# Nanobody edits against a HigA family antidote protein

The target was a HigA family addiction module antidote protein from Lactobacillales.

Target sequence: MLHRENKIKEYHTSSAADLLKEVMDYYDITQKDLAARIGVSQKNISDILNRKRFLTEVLALRIEKIMGISSKLLLALDSNYKLNLAKANINN

Starting nanobody (VHH, numbered sequentially along the chain): EVQLVESGGGLVQAGESLRLSCAASGSIDYFIFVGWYRQPPGKQREGVAAIIGGIEIQYAESVKGRFAISKANAKNTVYLQMNSLRPEDTAVYYCKVSVASKSYWGQGTQVTVSS

This is the structural model for those sequences.
Amino acid sequence: MLHRENKIKEYHTSSAADLLKEVMDYYDITQKDLAARIGVSQKNISDILNRKRFLTEVLALRIEKIMGISSKLLLALDSNYKLNLAKANINN
Amino acid sequence: EVQLVESGGGLVQAGESLRLSCAASGSIDYFIFVGWYRQPPGKQREGVAAIIGGIEIQYAESVKGRFAISKANAKNTVYLQMNSLRPEDTAVYYCKVSVASKSYWGQGTQVTVSS
């Protein structure tokens, strides 16, 4: 069990928002463009990118269809990120 | 703090090959994004090749089949193999890596392809 805490810490510094920002820059896709393509408001995209909201399964699948990023990876990044936040709060 | 140093650029003839290297000062196992970009003369910087989430490779349409991105984790180095080079591949090439909310860019290496 103790060995697994070290591996968990290695993933907890990145969220789906972090990866999404990089891939948007790679394809030169603006927040407005992404919002239009996946059918949500630009505010919704901004909130996701600033970690005010996290991806739903439906949005992750839509992002995968448009940008080619694995929805499974996106959801796992957010899950690990949220776990790391919860762990930090408990240990305080 | 990640420092990146690109190398391998130069002047070549159309049809020749070059291999670019991007040496990182830290372990590249943690990068959620590793990519090569290029900025052609007088144009905006554009994505060329990327490794996403450590496993998914994506290429710009203009370079598919000619360019190959790879990494050597033991050497903390990312590579871009560029084959069948064309004059329109002329650009400054940059590597970029990302972990968490931080991105790091190399200083760039010039690639010039003459006809």

All structures and binding outcomes described here were computed, and none was measured.

Step 1. V99L enlarged a CDR3 valine that only grazed the target's Ser14. In summary, V99L was a neutral change in predicted binding. The leucine rested against target Tyr11 and His12, but this added contact apparently counted for little, and the starting design remained the baseline.

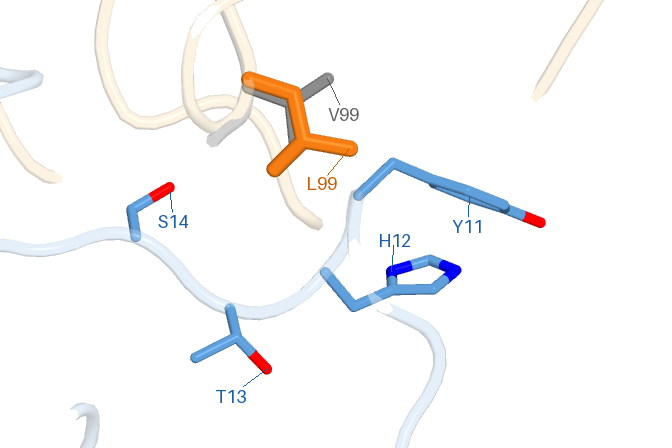
V99L beside target Tyr11 to Ser14, with the old side chain gray, the new one orange and target residues blue. Here and below, any dashes link polar atoms that lie close in one sampled model; the text follows the consensus of the predictions, so the two can differ.

Step 2. A100N/S101G changed two CDR3 residues. Ala100 had hydrogen-bonded through its backbone to target Ser14, and Ser101 had brushed target Asp18 and Arg51. Predicted affinity improved over the baseline, and both edits were carried forward. Asn100 kept the Ser14 bond and added hydrogen bonds to the target backbone at Tyr11 and Thr13, while Gly101 made only faint contacts. The new bonds were a plausible cause, although neither edit was tried alone.

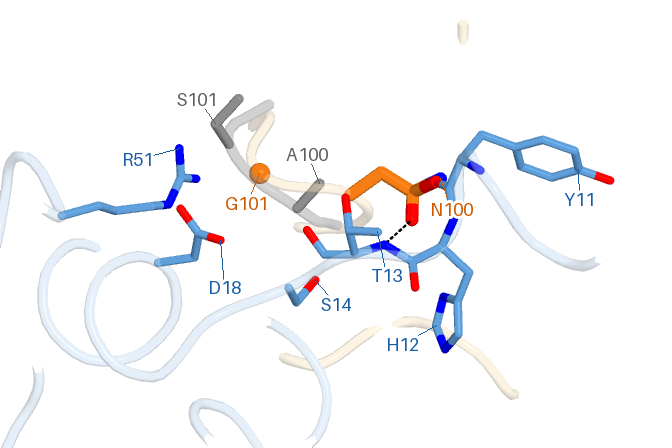
A100N/S101G with target Tyr11 to Ser14, Asp18 and Arg51.

Step 3. F33K put a lysine in place of the CDR1 phenylalanine that lay against target Glu22 and Tyr26. Binding after F33K was predicted to be far weaker, and the edit was dropped. The complex could not be modelled reliably. A positive charge near Glu22 apparently could not make up for the ring's broad nonpolar surface.

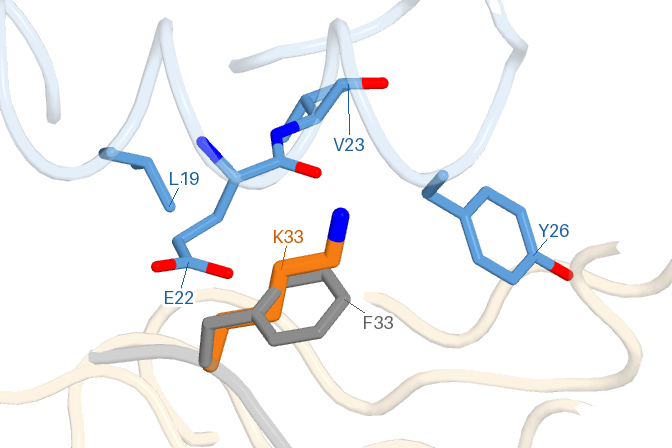
F33K superimposed on the earlier design's pose, with target Leu19, Glu22, Val23 and Tyr26.

Step 4. F33Y added a hydroxyl to the same ring, beside target Glu22 and Tyr26. Modelled binding was worse than that of the baseline, so Phe33 stayed. The tyrosine contacted target Leu19 and Glu22 but no longer Tyr26. The binder's Tyr37 lost its hydrogen bond to target Asp25, although its Gln58 and Ala60 gained contacts. The hydroxyl may have shifted the interface in a way this baseline accommodated poorly.

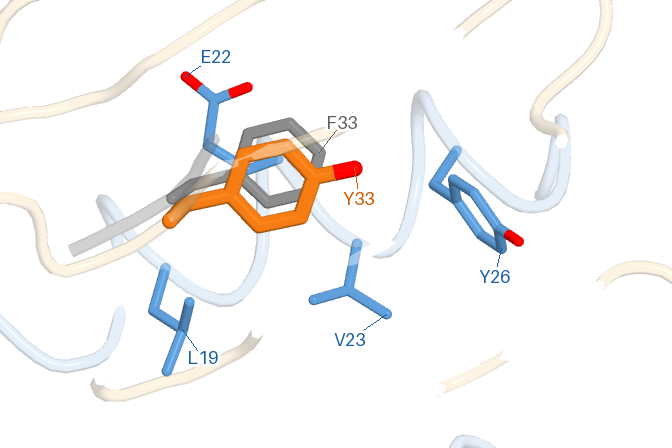
F33Y among target Leu19, Glu22, Val23 and Tyr26.

Step 5. K96L replaced the CDR3 lysine that formed salt bridges with target Glu22 and Asp25. When K96L was introduced, the predicted complex was far weaker, and the lysine was retained. No trustworthy binding geometry emerged. Leucine carries no charge, so it probably left two acidic residues on the target helix without their partner.

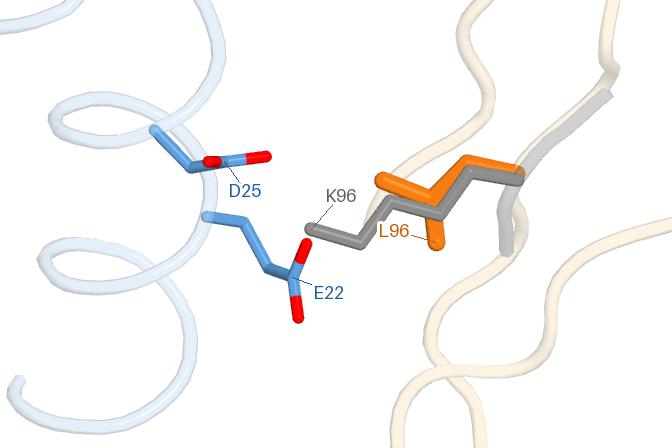
K96L superimposed on the earlier design's pose, with target Glu22 and Asp25.

Step 6. F33I exchanged the ring lying on target Glu22 and Tyr26 for a branched aliphatic side chain. The prediction for F33I amounted to a large setback, and it was discarded. The binder could not be placed with confidence. Together with the lysine and tyrosine results, this suggested that the position needed a flat aromatic shape, and that hydrophobicity alone was insufficient.

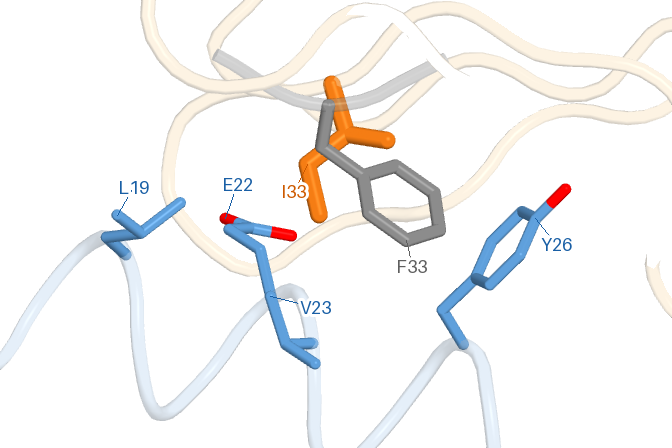
F33I with target Leu19, Glu22, Val23 and Tyr26.

Step 7. Y30G removed a CDR1 side chain that made only glancing contact with target His12. Computed affinity showed no real departure from the baseline, which was kept. Gly30 had no lasting contact with the target, and the tyrosine had probably contributed little.

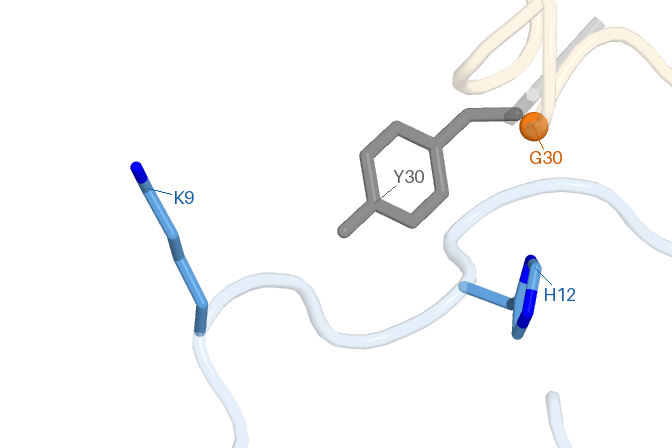
Y30G near target Lys9 and His12.

Step 8. N100L replaced the asparagine that hydrogen-bonded to the target backbone at Tyr11 and Thr13. Binding after N100L was predicted to be weaker, so Asn100 stayed. Leucine lay along target Tyr11, His12 and Thr13 and kept the main-chain bond to Ser14, but the side-chain bonds were gone. Since the two residues are similar in size, the exposed backbone of this loop seemed to reward an amide over leucine's nonpolar branch.

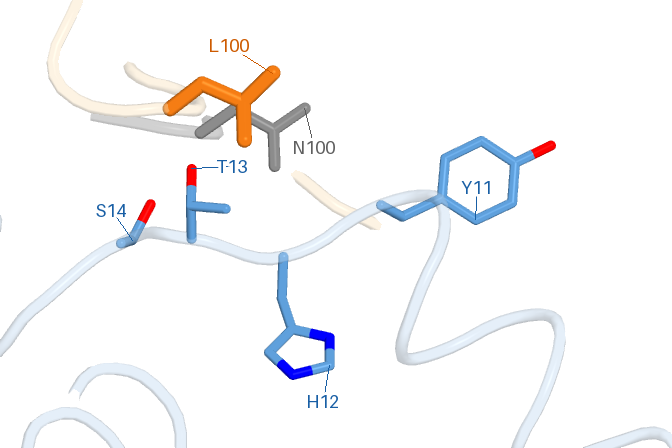
N100L alongside target Tyr11, His12, Thr13 and Ser14.

Step 9. E56Q neutralized a CDR2 glutamate that scarcely reached target Gly68 and Ser70. The binder's predicted binding was better than that of the baseline, and the edit was adopted. Gln56 hydrogen-bonded to the backbone of both residues and packed against target Ile69. An amide can donate hydrogen bonds as well as accept them and is easier to bury than a carboxylate, which likely suited this loop.

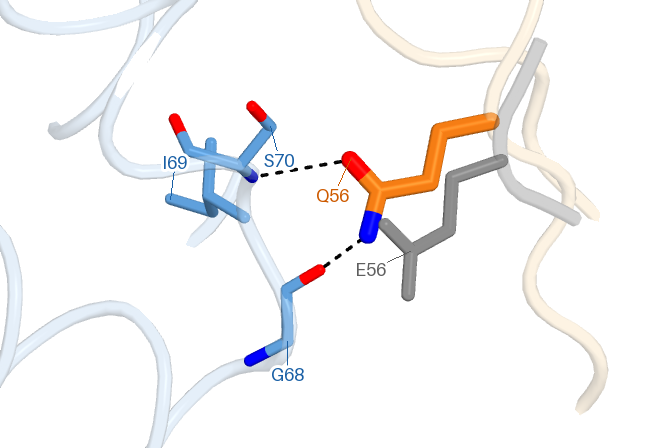
E56Q beside target Gly68, Ile69 and Ser70.

Step 10. I52L moved the branch point of a CDR2 side chain that sat on target Leu19 and Val23. With I52L introduced, the modelled complex was tighter, and it became the baseline. Leu52 kept both contacts and also reached target Ile69, probably filling the hydrophobic patch more completely. The gain came even though binder Asn100 and Gly101 lost backbone hydrogen bonds to target Ser14.

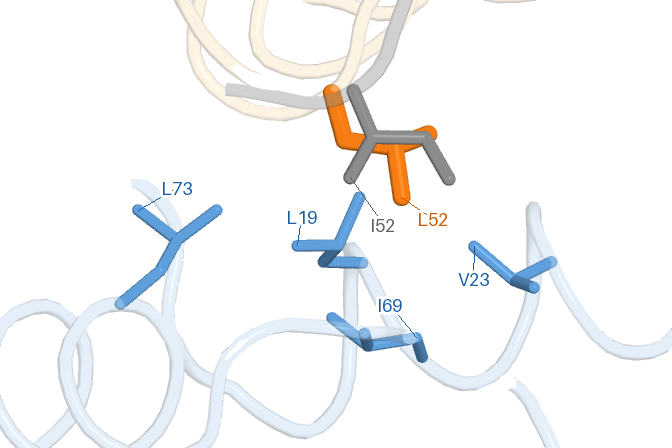
I52L with target Leu19, Val23, Ile69 and Leu73.

Step 11. V34A/Q58M/V99I edited all three CDRs. Gln58 had hydrogen-bonded to target Tyr27 and the backbone of Gly68, while neither valine had a stable target contact. The overall result was a predicted improvement, and all three edits were carried forward. Met58 packed against target Val23, Tyr26 and Tyr27, and binder Ala60 gained a backbone hydrogen bond to target Tyr26. Ala34 made no consistent contact, and Ile99 only grazed target Ser14. Methionine's fit to the nonpolar helix face was the likeliest explanation, but its effect was not isolated.

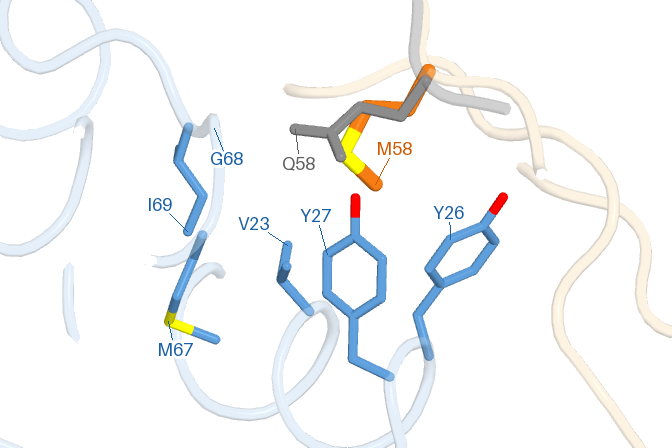
Q58M with target Val23, Tyr26, Tyr27 and Met67 to Ile69.

Step 12. L52S/S103A altered the leucine on target Leu19, Val23 and Ile69, along with a CDR3 serine hydrogen-bonded to target Glu22. Predicted affinity declined steeply from the baseline, and the pair was rejected. Ser52 held only the Leu19 contact, and Ala103 could not form the hydrogen bond. Placing a small polar residue on the hydrophobic patch probably cost more, though the two losses came together.

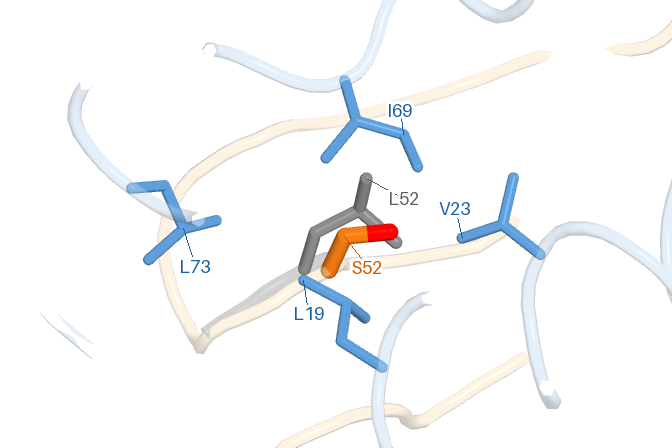
L52S facing target Leu19, Val23, Ile69 and Leu73.

Step 13. Q56G/M58R replaced the glutamine bound to the target's Gly68 to Ser70 loop and the methionine on target Val23, Tyr26 and Tyr27. Binding after these edits was computed to be far weaker, and neither was kept. Gly56 let go of the loop, and Arg58 made only a backbone hydrogen bond to Tyr26. Binder Leu52 also lost target Leu19 and Ile69, which binder Ile55 contacted instead. Both the missing amide and the charge on a nonpolar surface could have contributed.

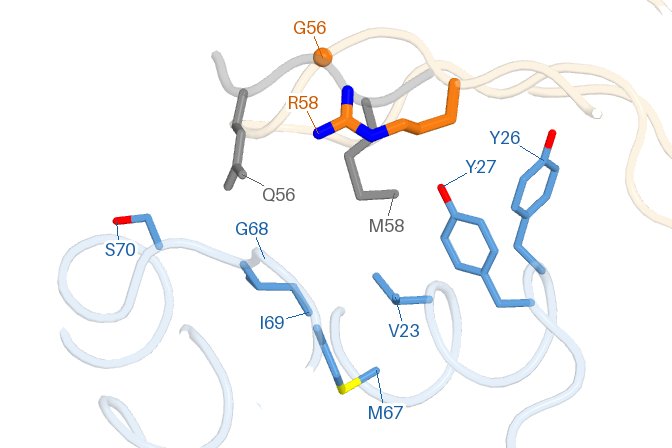
Q56G/M58R with target Val23, Tyr26, Tyr27 and Met67 to Ser70.

Step 14. L52I/M58W changed the two residues that together covered target Leu19, Val23, Tyr26, Tyr27 and Ile69. Predicted binding was far worse than that of the baseline, so both edits were dropped. Ile52 touched only Leu19, while Trp58 kept the methionine's partners and extended to target Gly68 and Ile69. Binder Tyr37 lost its hydrogen bond to the target's Tyr26 backbone. Step 10 had already favored leucine at 52, and the bulky indole may also have crowded the shared patch.

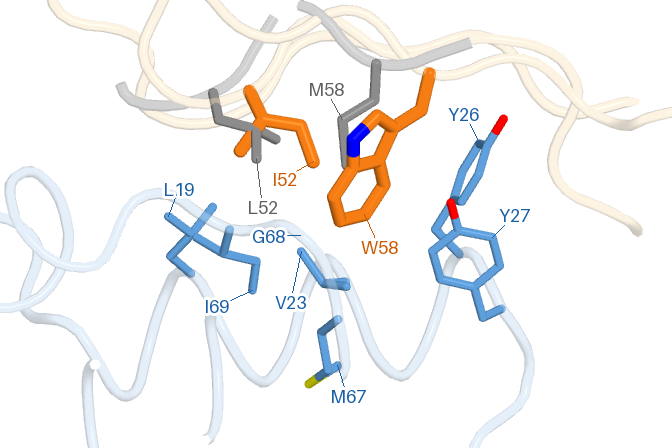
L52I/M58W with target Leu19, Val23, Tyr26, Tyr27, Gly68 and Ile69.

Step 15. I99R/N100M/S103A changed three CDR3 residues. In this baseline, Ile99 brushed target Ser14, Asn100 hydrogen-bonded to target Thr13 and Ser14, and Ser103 bonded to target Glu22. When the edits were introduced, the predicted complex was about as tight as before, and the baseline stood. Arg99 found no steady partner, Met100 leaned on Thr13, and Ala103 hardly reached Glu22. The contacts did not explain why losing Asn100 was tolerated here but not in step 8. The result did point toward L52S as the main liability in step 12.

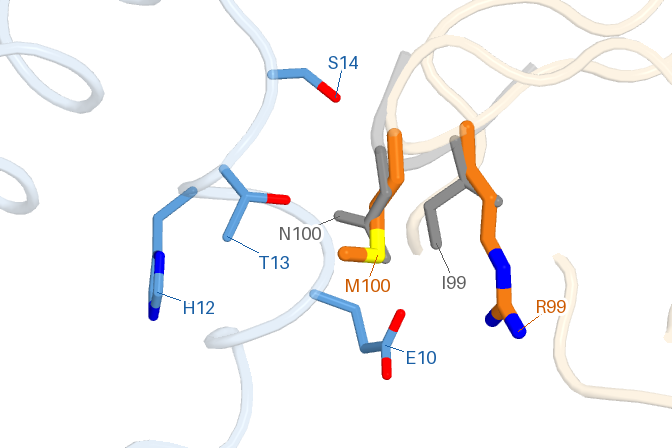
I99R/N100M near target Glu10, His12, Thr13 and Ser14.

Step 16. S103R put a long, positive side chain in place of the serine bonded to target Glu22. In sum, S103R was predicted to be neutral, and it was not adopted. Arg103 formed a salt bridge with Glu22 and packed against it and target Asp25. Binder Ile32 traded target Asp18 for Leu77, and binder Tyr37 lost its bond to the target's Tyr26 backbone. With the binder's Lys96 already pairing with both acids, a second charge may have had little to add.

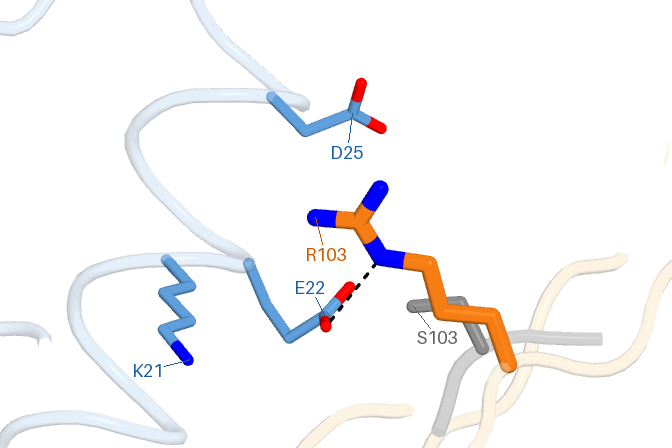
S103R beside target Lys21, Glu22 and Asp25.

Step 17. Y30N replaced the tyrosine that lightly touched target Tyr11 and His12. Expected affinity stayed close to the baseline, which remained in place. Asn30 made no persistent target contact, and a few contacts shifted elsewhere. As with glycine, the result suggested that this position was peripheral.

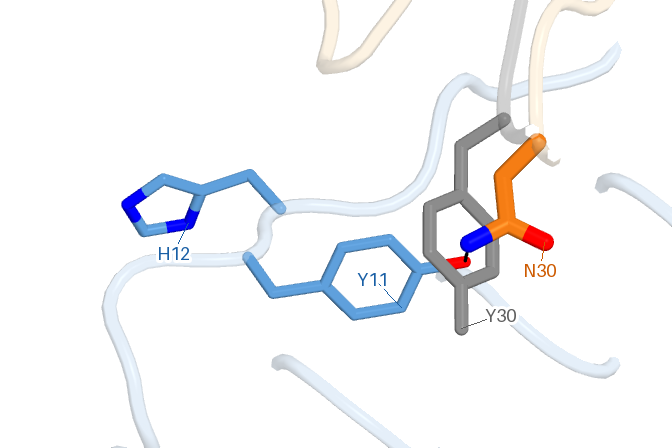
Y30N near target Tyr11 and His12.

Step 18. F33Y/Y59H/I99T changed the ring on target Glu22 and Tyr26, plus Tyr59 and Ile99, which skimmed target Tyr26 and Ser14 respectively. Modelled binding was roughly on par with that of the baseline, and none of the edits was kept. His59 and Thr99 stayed marginal, while Tyr33 again exchanged target Tyr26 for Leu19. Binder Tyr37 lost both its hydrogen bonds to the target, and binder Met58 lost target Tyr27. The accompanying edits or the newer baseline may have offset the penalty seen in step 4, but the contacts did not show how.

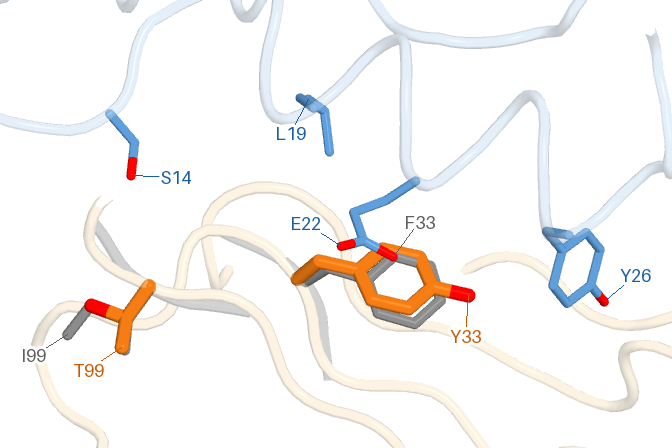
F33Y/I99T with target Ser14, Leu19, Glu22 and Tyr26.

Step 19. K102Q removed the charge from a CDR3 lysine that had no stable target contact. With K102Q introduced, the computed complex was essentially no different in strength, and the lysine stayed. Gln102 did not engage the target either, which probably explained the lack of effect.

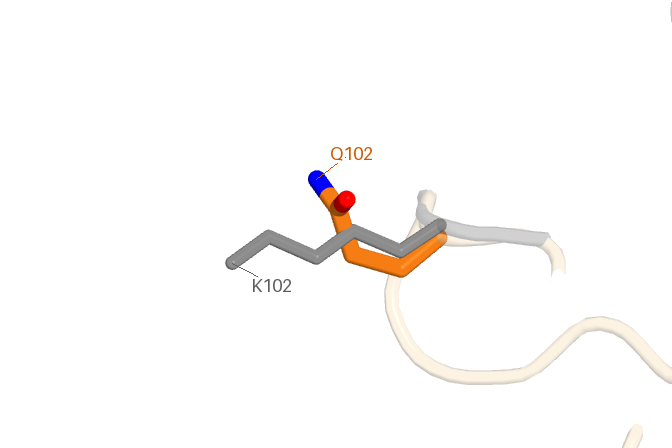
K102Q, with no target residue close enough to be drawn.

The best design was the baseline set in step 11, carrying V34A/I52L/E56Q/Q58M/V99I/A100N/S101G. It was predicted to bind far better than the starting nanobody, and its interface was modelled with confidence.

Final sequence: EVQLVESGGGLVQAGESLRLSCAASGSIDYFIFAGWYRQPPGKQREGVAAILGGIQIMYAESVKGRFAISKANAKNTVYLQMNSLRPEDTAVYYCKVSINGKSYWGQGTQVTVSS

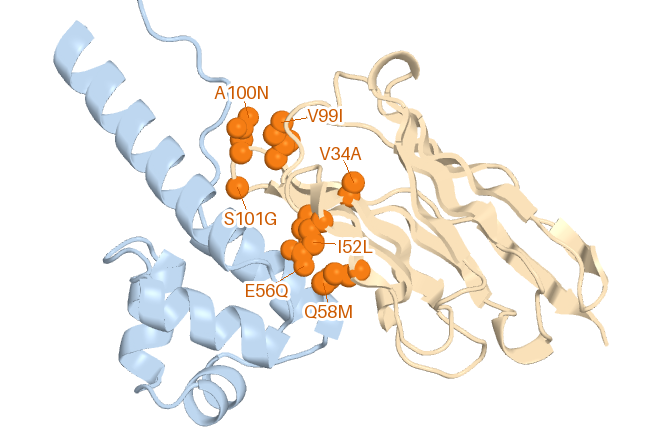
The whole final complex, with the target pale blue, the binder pale orange and side chains that differ from the start as orange spheres.

Against this target, the predictions favored a binder that met both the acidic and the nonpolar parts of the helix spanning Asp18 to Tyr27. That meant a positive Lys96 on the binder, paired with target Glu22 and Asp25, and an aromatic ring at binder position 33, preferably phenylalanine. It also meant medium-sized hydrophobic residues, Leu52 and Met58, over the target patch formed by Leu19, Val23, Tyr26, Tyr27 and Ile69. The binder's Ile32, Tyr37, Val48 to Ala50, Ala60 and Ser98 also contacted the helix but were never varied.

At the flanking target loops, the predictions favored neutral amides able to bond to the backbone: binder Gln56 and, less strictly, Asn100. Binder positions 30, 99, 102 and 103 tolerated substitution with little predicted effect. The changes to avoid were a nonaromatic residue at 33 and loss of the charge at 96. Judging from combined edits, a small polar residue at 52, glycine at 56, and arginine or tryptophan at 58 were also disfavored.